# A two-helix minibinder against glutamyl-tRNA amidotransferase

Our target is glutamyl-tRNA amidotransferase from unclassified Pelagibacteraceae, possibly a single domain of it: MSLAEKINIDVKNALKAGDKKLLSVSRSVLSELKNHLINQNLDRDLNKITKDSFLKVIKTLIKQKNETKEYLVKINDKEKINIIDFELKYLEAFMPKYLDDNKTEELINKYINDNKFEKNDFGKLMGLIKSKHQNEVNLSNASKIANKLLTK

Our starting design is a minibinder of 66 residues: SNGFSSEEVEAILETLQTIKDKYWARLDELDAEKKAHPERAAELEAMIQITKGKVRFTNRLAAALQ

Predicted complex (target, then binder):
Amino acid sequence: MSLAEKINIDVKNALKAGDKKLLSVSRSVLSELKNHLINQNLDRDLNKITKDSFLKVIKTLIKQKNETKEYLVKINDKEKINIIDFELKYLEAFMPKYLDDNKTEELINKYINDNKFEKNDFGKLMGLIKSKHQNEVNLSNASKIANKLLTK
Amino acid sequence: SNGFSSEEVEAILETLQTIKDKYWARLDELDAEKKAHPERAAELEAMIQITKGKVRFTNRLAAALQ
């Protein structure tokens, strides 16, 4: 099942159930995926969208909705805050779960030991982690852990 | 700012979304026509590119308001 098929199913299920919040956010995702394909001049077949393009769209939507939420909090619009929190929860479910600190440290130690990286190899280490694990680890958190481990 | 109230920006963005929905439907129609009529492929592809340009322009307008 493609990523776009999952969202199309959510649209169909929301229509059948009369779930207006799910319908609104799932349609917004489809709309933004289409915008992305057209803006990037990519194949318009949504079933062919790459995971990287899909996650880029999801990340952009999450960022935009967090910015909207900051405004809604300032004006204390509790009803719209509840709606946007539902939307954020839906979007965040598509995001990969990042490894926790312990597992991130284990991963980085393995790379350091296997490649015999030292203090001056921070850039090489982070480049390798980004290339192989960018959807699996929080790179900002990994950077902190790597720096700590390389300066022992 | 852009000289519009928050309510005016919201209304404009909603209208732009409606327009984009129509262009996407048009792109679907052109894709089906192109599949059904391969002899018209060049003509239909030109129409597709024009319609894609309209979507990109609409996206730029929406971004400028946000």

The site is mostly helical, running through target Arg27, Ser28, Ser31, Lys34, Asn35, Ile38 and Asn39, with Asn41 and Arg44 in a loop and Lys80 farther along the chain. It is a polar surface, with Ile38 as its hydrophobic exception.

All the structures and binding effects we discuss are computed, and none is measured. Each variant is made from the best design so far, the current lead, and compared with it.

## Around target Ile38 and the adjoining loop

We begin with D31Q+R56Q. Binder Asp31, on helix 1, forms a salt bridge with target Arg44. Binder Arg56, on helix 2, lies against target Ile38 and hydrogen bonds to its backbone and to Asn41. With these mutations, the modelled complex seems far more loosely bound, and the binder has no dependable placement. Glutamine is neutral, and shorter than arginine, so either change could be responsible. We keep the starting design.

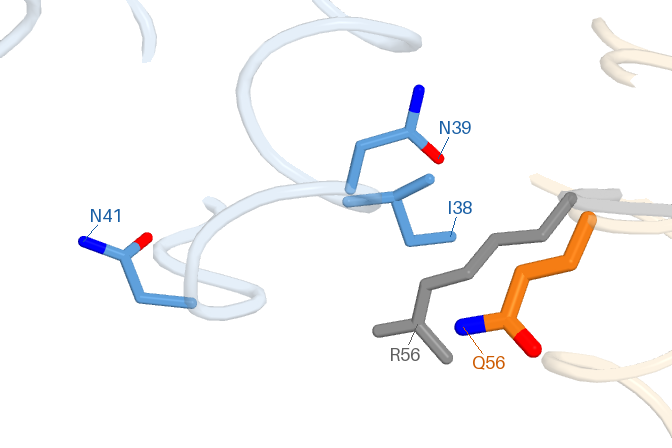
Here is R56Q near target Ile38, Asn39 and Asn41, with the old side chain in gray, the new one in orange and target residues in blue. The close-ups each come from a single predicted structure, whose polar contacts are dashed; the discussion ignores those that don't recur across predictions.

L27W changes a helix 1 leucine that rests against target Arg44. As a variant of the current lead, it is predicted to be a much weaker binder, and we set it aside. No reliable bound arrangement emerges, so we can only suspect that the broad indole ring fits poorly where leucine sat.

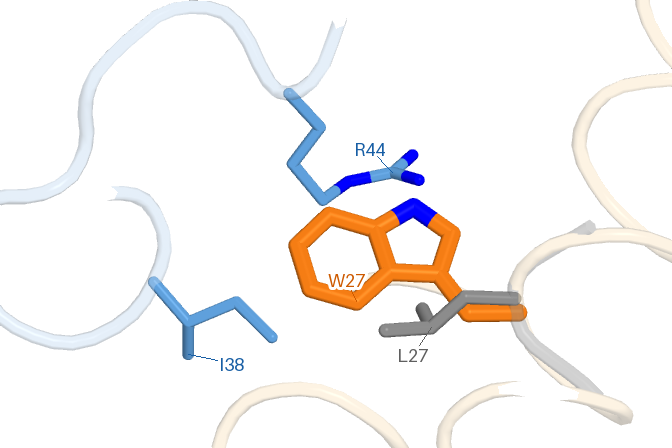
L27W is laid onto the earlier design's pose, beside target Ile38 and Arg44.

W24F changes a helix 1 tryptophan lying against target Ser31 and Lys34. As for this mutation, the prediction is that the binder holds the target more tightly. Phe24 keeps those neighbors and also reaches target Ile38, although binder Asn59 stops packing against target Asn35. The smaller ring plausibly settles closer to the hydrophobic part of the site. This variant becomes the current lead.

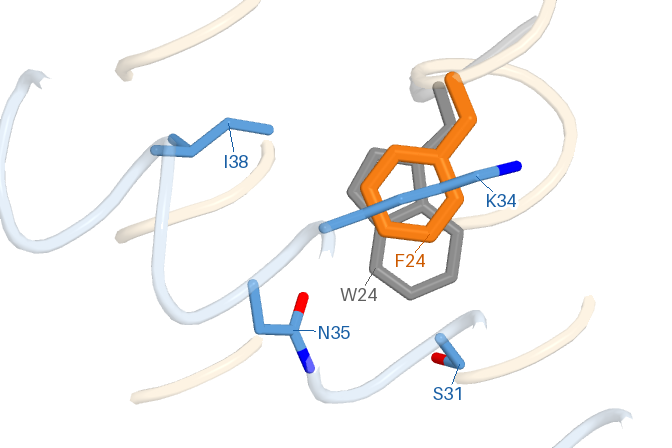
W24F appears among target Ser31, Lys34, Asn35 and Ile38.

## Along the target helix, from Ser28 toward the loop

Q17M replaces a helix 1 glutamine that hydrogen bonds to target Ser31. With Q17M, the predicted complex seems more loosely bound. Methionine only grazes target Ser28 and Ser31, so in this setting it apparently gives up a hydrogen bond for very little packing. Gln17 stays.

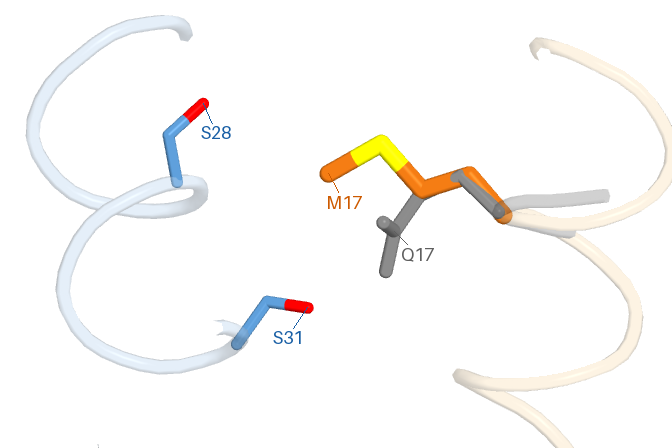
Q17M is shown with target Ser28 and Ser31.

L27I swaps the binder leucine beside target Arg44 for its isomer. This variant is computed to be a far weaker binder than the current lead, with no convincing docked position. Size and hydrophobicity hardly change, which points to shape: isoleucine branches next to the backbone and suits a helix somewhat less well. We retain leucine.

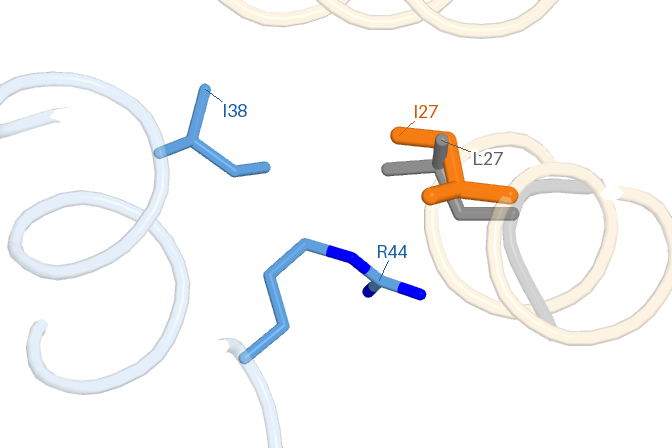
L27I is shown beside target Ile38 and Arg44.

F24Q+V55M involves both helices. Binder Phe24 touches target Ser31, Lys34 and Ile38, while binder Val55 meets Ile38 from helix 2. For this pair, the prediction is much looser binding, and we drop it. The binder cannot be placed with any certainty. Both mutations could disturb the packing around Ile38, and this variant cannot separate them.

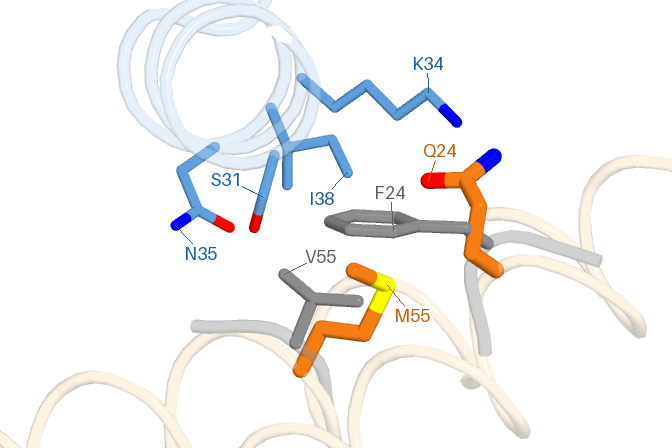
F24Q+V55M is overlaid on the earlier design's pose, with target Ser31, Lys34, Asn35 and Ile38.

F24W+R56S restores tryptophan at that same helix 1 position and replaces the arginine that leans on target Ile38 and bonds to its backbone. With both, the computed complex seems far more loosely bound and has no trustworthy geometry, so the lead stands. Notice that this sequence is simply the starting design with R56S. That suggests Arg56 helps hold the binder in place, at least when position 24 is tryptophan.

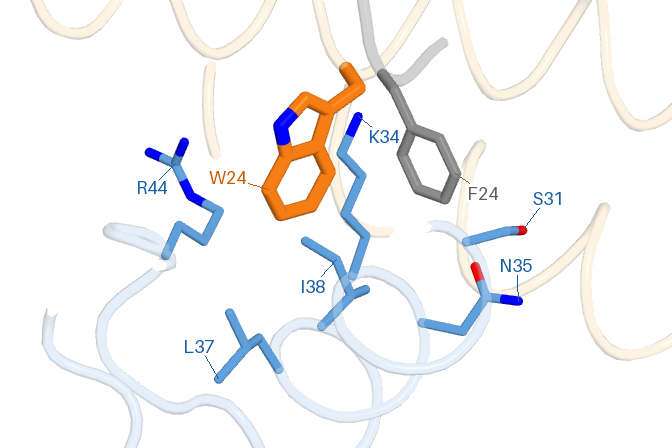
F24W is drawn with target Ser31, Lys34, Asn35, Leu37, Ile38 and Arg44.

N59Y replaces a helix 2 asparagine that, in the current lead, hydrogen bonds to target Asn35 and Asn39. The variant is expected to be a much weaker binder. Tyrosine lies against the same asparagines without bonding to them, and this polar patch probably gains more from a matching amide than from a covering ring. We keep Asn59.

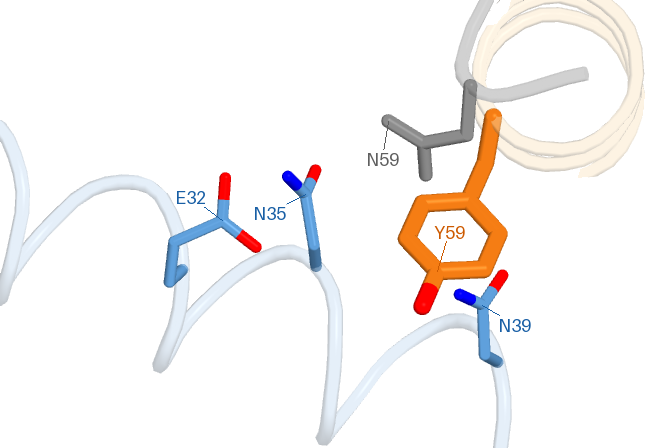
N59Y appears with target Glu32, Asn35 and Asn39.

Now take F24Q alone, replacing the ring that meets target Ser31, Lys34 and Ile38. Here the binder is predicted to hold the target far more loosely, and its position is uncertain. So this mutation is damaging even without V55M, likely because a flexible polar amide cannot supply the ring's nonpolar surface. Phe24 remains.

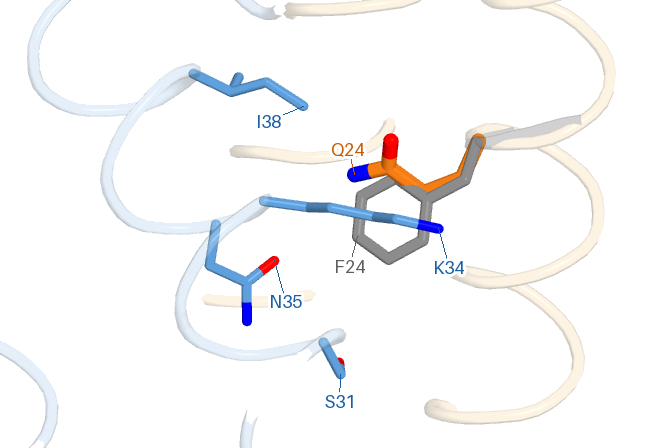
F24Q is superimposed on the earlier design's pose, near target Ser31, Lys34, Asn35 and Ile38.

## The center of the interface and its margins

L27V puts valine in place of the binder leucine that contacts target Arg44. With L27V, the modelled complex seems much more loosely bound, and no clear binding mode appears. Valine shares isoleucine's early branch and is shorter still, which supports the idea that leucine's reach and shape matter. The lead is unchanged.

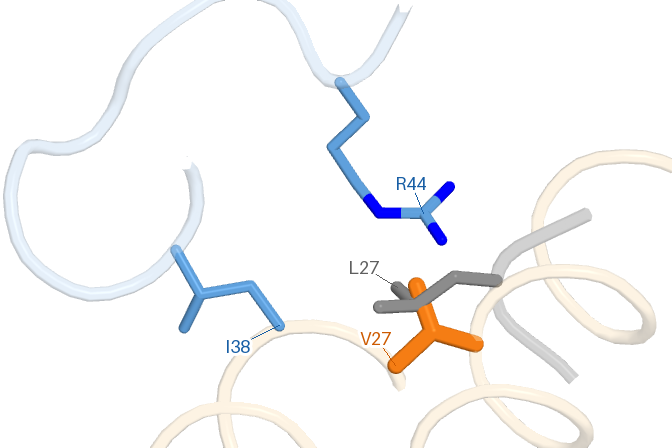
L27V is drawn next to target Ile38 and Arg44.

A64Q changes an alanine near the end of helix 2 that has no lasting contact with the target. This variant is predicted to be about as effective a binder as the current lead. Glutamine does not engage the target either, which probably explains the tolerance. Binder Asn59 regains packing against target Asn35 without evident benefit, and we do not carry the mutation forward.

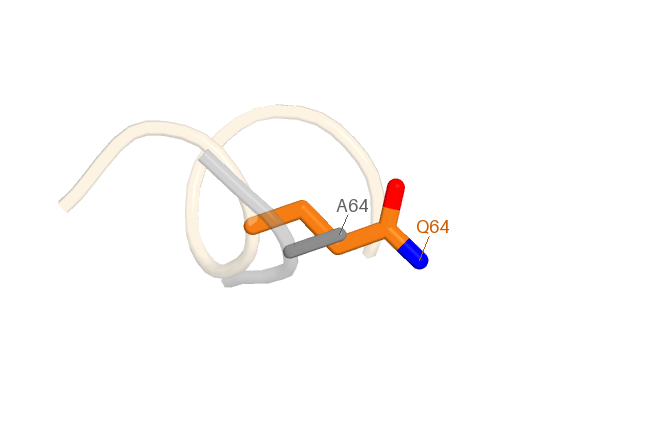
A64Q is shown with no target residue near enough to draw.

F24E+I48E replaces the ring against target Ser31, Lys34 and Ile38, along with a helix 2 isoleucine that just brushes target Arg44. For this pair, computed binding is far looser, with no credible placement, so we discard it. One might expect Glu48 to attract Arg44, but burying Glu24 beside Ile38 would probably be costly. We cannot tell what each contributes.

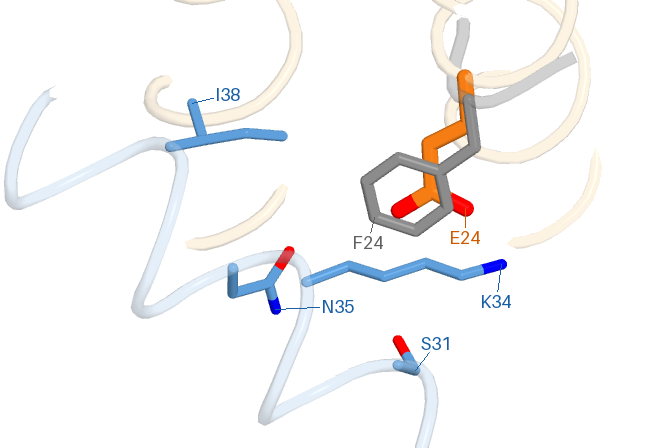
F24E appears with target Ser31, Lys34, Asn35 and Ile38.

K20Q changes a helix 1 lysine that lies along target Asn35. With K20Q, the predicted complex seems about as tightly bound as before. Gln20 hydrogen bonds to Asn35, while binder Asn59 loses its hydrogen bond to target Asn39. The gain and the loss may roughly cancel, and the lead keeps Lys20.

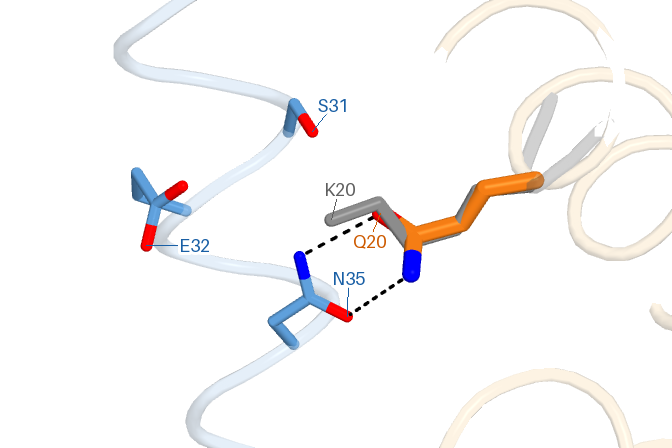
K20Q is shown near target Ser31, Glu32 and Asn35.

K52F+R56S changes neighbors on helix 2. Binder Lys52 touches target Ile38, hydrogen bonds to Asn41 and sits near the like charge of Arg44. Binder Arg56 contacts target Ile38 and bonds to its backbone. This variant is modelled as a weaker binder than the current lead, and we leave it behind.

Phe52 rests against target Ile38 and Arg44, but Ser56 makes no persistent contact. Binder Leu27 loses target Arg44 and binder Asn59 loses its bond to target Asn39, although binder Ser6 gains a hydrogen bond to target Lys80. Any relief from charge repulsion seems outweighed by the losses, which we cannot divide between the mutations.

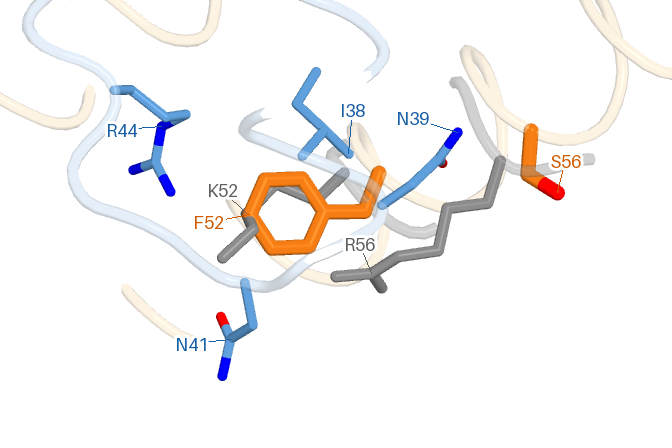
K52F+R56S is drawn with target Ile38, Asn39, Asn41 and Arg44.

## The target-facing side of helix 1

Q17M+T18D replaces the glutamine that hydrogen bonds to target Ser31 and the adjacent threonine, which has no regular partner on the target. As for this pair, the binder is predicted to hold the target far more tightly. Met17 lies against target Arg27 and Ser31, and Asp18 forms a salt bridge with Arg27. Binder Asp21 also pairs with that arginine, and binder Lys20 hydrogen bonds to target Ser31. On helix 2, Arg56 gives up its bond to the target Ile38 backbone, and Asn59 its bond to target Asn39.

Because Q17M alone is unfavorable in the predictions, adding T18D is what makes the difference, though we never see it without methionine. Perhaps the aspartates hold target Arg27 where Met17 can pack against it. Both mutations go into the current lead.

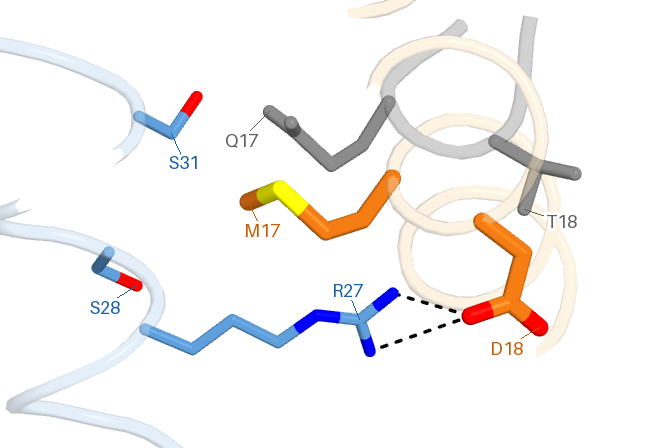
Q17M+T18D appears with target Arg27, Ser28 and Ser31.

F24Y adds a hydroxyl to the ring touching target Ser31, Lys34 and Ile38. With F24Y, the computed complex seems more loosely bound. Tyr24 keeps that packing and hydrogen bonds to target Asn35 and Ser31, including the serine's backbone, while binder Lys52 loses its bond to target Asn41. The new bonds may not repay that loss and the cost of stripping water from the hydroxyl. We stay with phenylalanine.

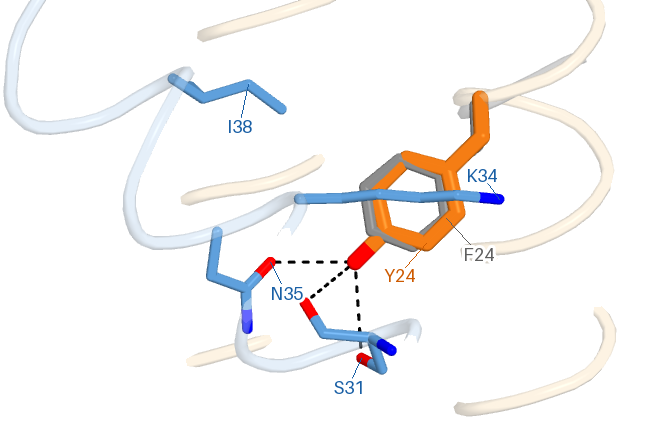
F24Y is shown among target Ser31, Lys34, Asn35 and Ile38.

K20Y+D31Q changes the binder lysine now bonded to target Ser31 and the binder aspartate paired with target Arg44. This variant is predicted to be a much weaker binder, with no well-defined placement, and is not kept. Both variants containing D31Q fare badly, which hints that the salt bridge matters. Neither isolates it, however, and a bulky Tyr20 could also be at fault.

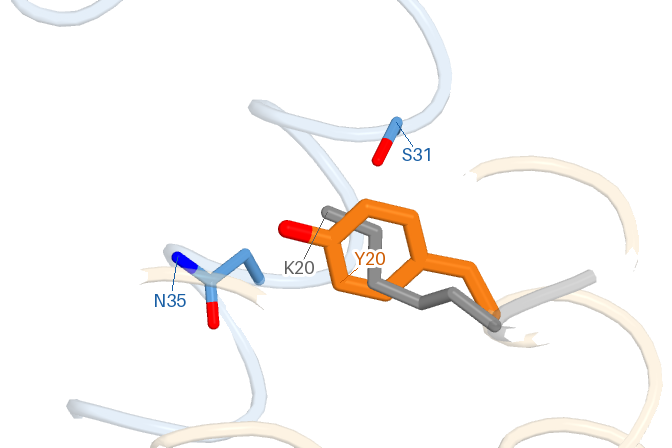
K20Y is drawn beside target Ser31 and Asn35.

M17F+K22Y replaces the methionine against target Arg27 and Ser31, plus a lysine with no sustained target contact. For these mutations, the modelled binding is far looser, and the lead holds. Phe17 touches target Arg27, Ser28 and Ser31, while Tyr22 remains unengaged. The contacts do not explain the drop, and we cannot assign it to either mutation.

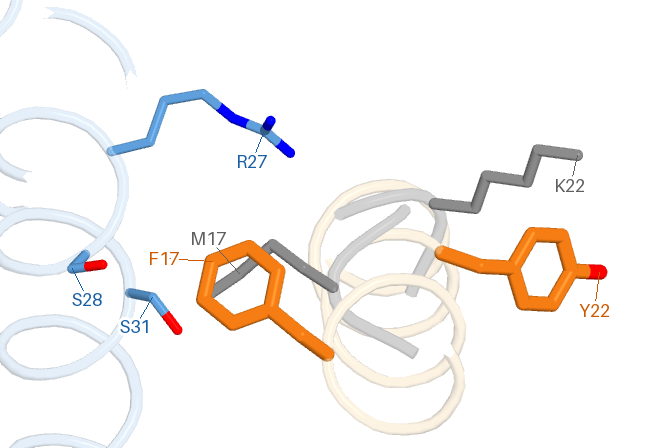
M17F+K22Y is shown with target Arg27, Ser28 and Ser31.

L27Y changes the binder leucine that now rests against both target Ile38 and Arg44. With L27Y, the predicted complex seems much more loosely bound. Tyrosine touches the same residues, but target Arg44 loses its salt bridge with binder Asp31 and its packing with binder Lys52, whose like charge is also no longer close. The larger ring may displace the arginine from its partners. We keep leucine.

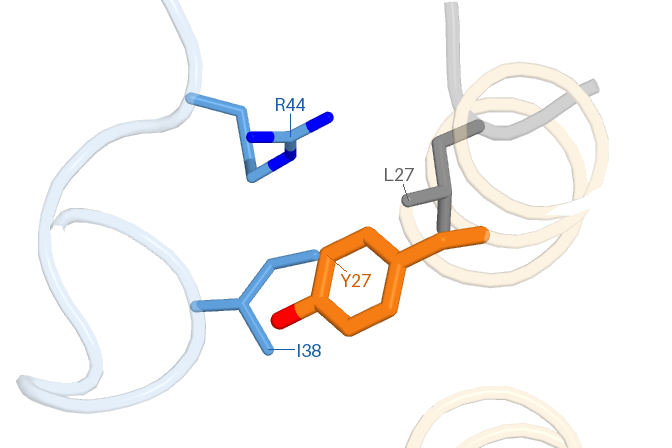
L27Y appears next to target Ile38 and Arg44.

## The interface as a whole

The best design overall carries Q17M+T18D+W24F: SNGFSSEEVEAILETLMDIKDKYFARLDELDAEKKAHPERAAELEAMIQITKGKVRFTNRLAAALQ

It is predicted to bind far better than the starting design, and its interface is modelled with confidence.

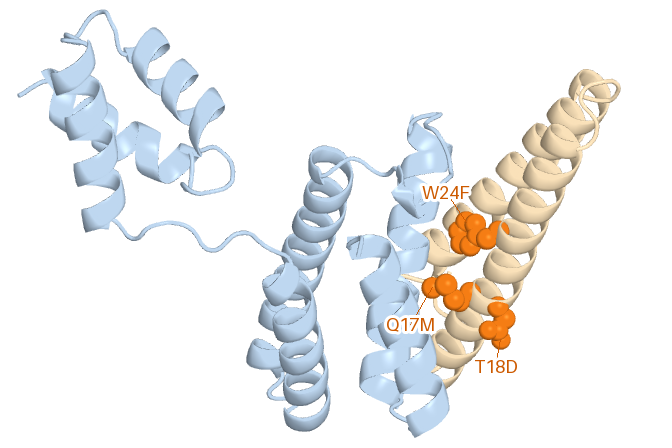
The whole complex shows the target in pale blue and the binder in pale orange, with the side chains of Q17M+T18D+W24F as orange spheres.

So what does this target want? The predictions favor a closely fitted hydrophobic center, with binder Phe24, Leu27 and Val55 gathered around target Ile38. At position 24 they prefer phenylalanine to tryptophan or tyrosine, and strongly to glutamine. At binder position 27 they prefer leucine to every alternative tried, whether aromatic or branched at the beta carbon.

On either side of that center, they favor acidic side chains facing the target's arginines. Binder Asp18 and Asp21 meet target Arg27, with Met17 alongside, and binder Asp31 meets target Arg44. Hydrogen bonds complete the interface: binder Asn59 to target Asn35, Lys20 to target Ser31, Lys52 to target Asn41 and Ser6 to target Lys80. Glutamine is tolerated at binder positions 20 and 64 in the lead where it is tried. Binder Arg56 seems worth retaining, since every variant replacing it falls behind, though it has no steady contact in the final model.

The predictions argue against reshaping Leu27, making position 24 polar, putting tyrosine at 59, or introducing Met17 without Asp18 beside it. Less certainly, they also argue against removing the charge from Asp31.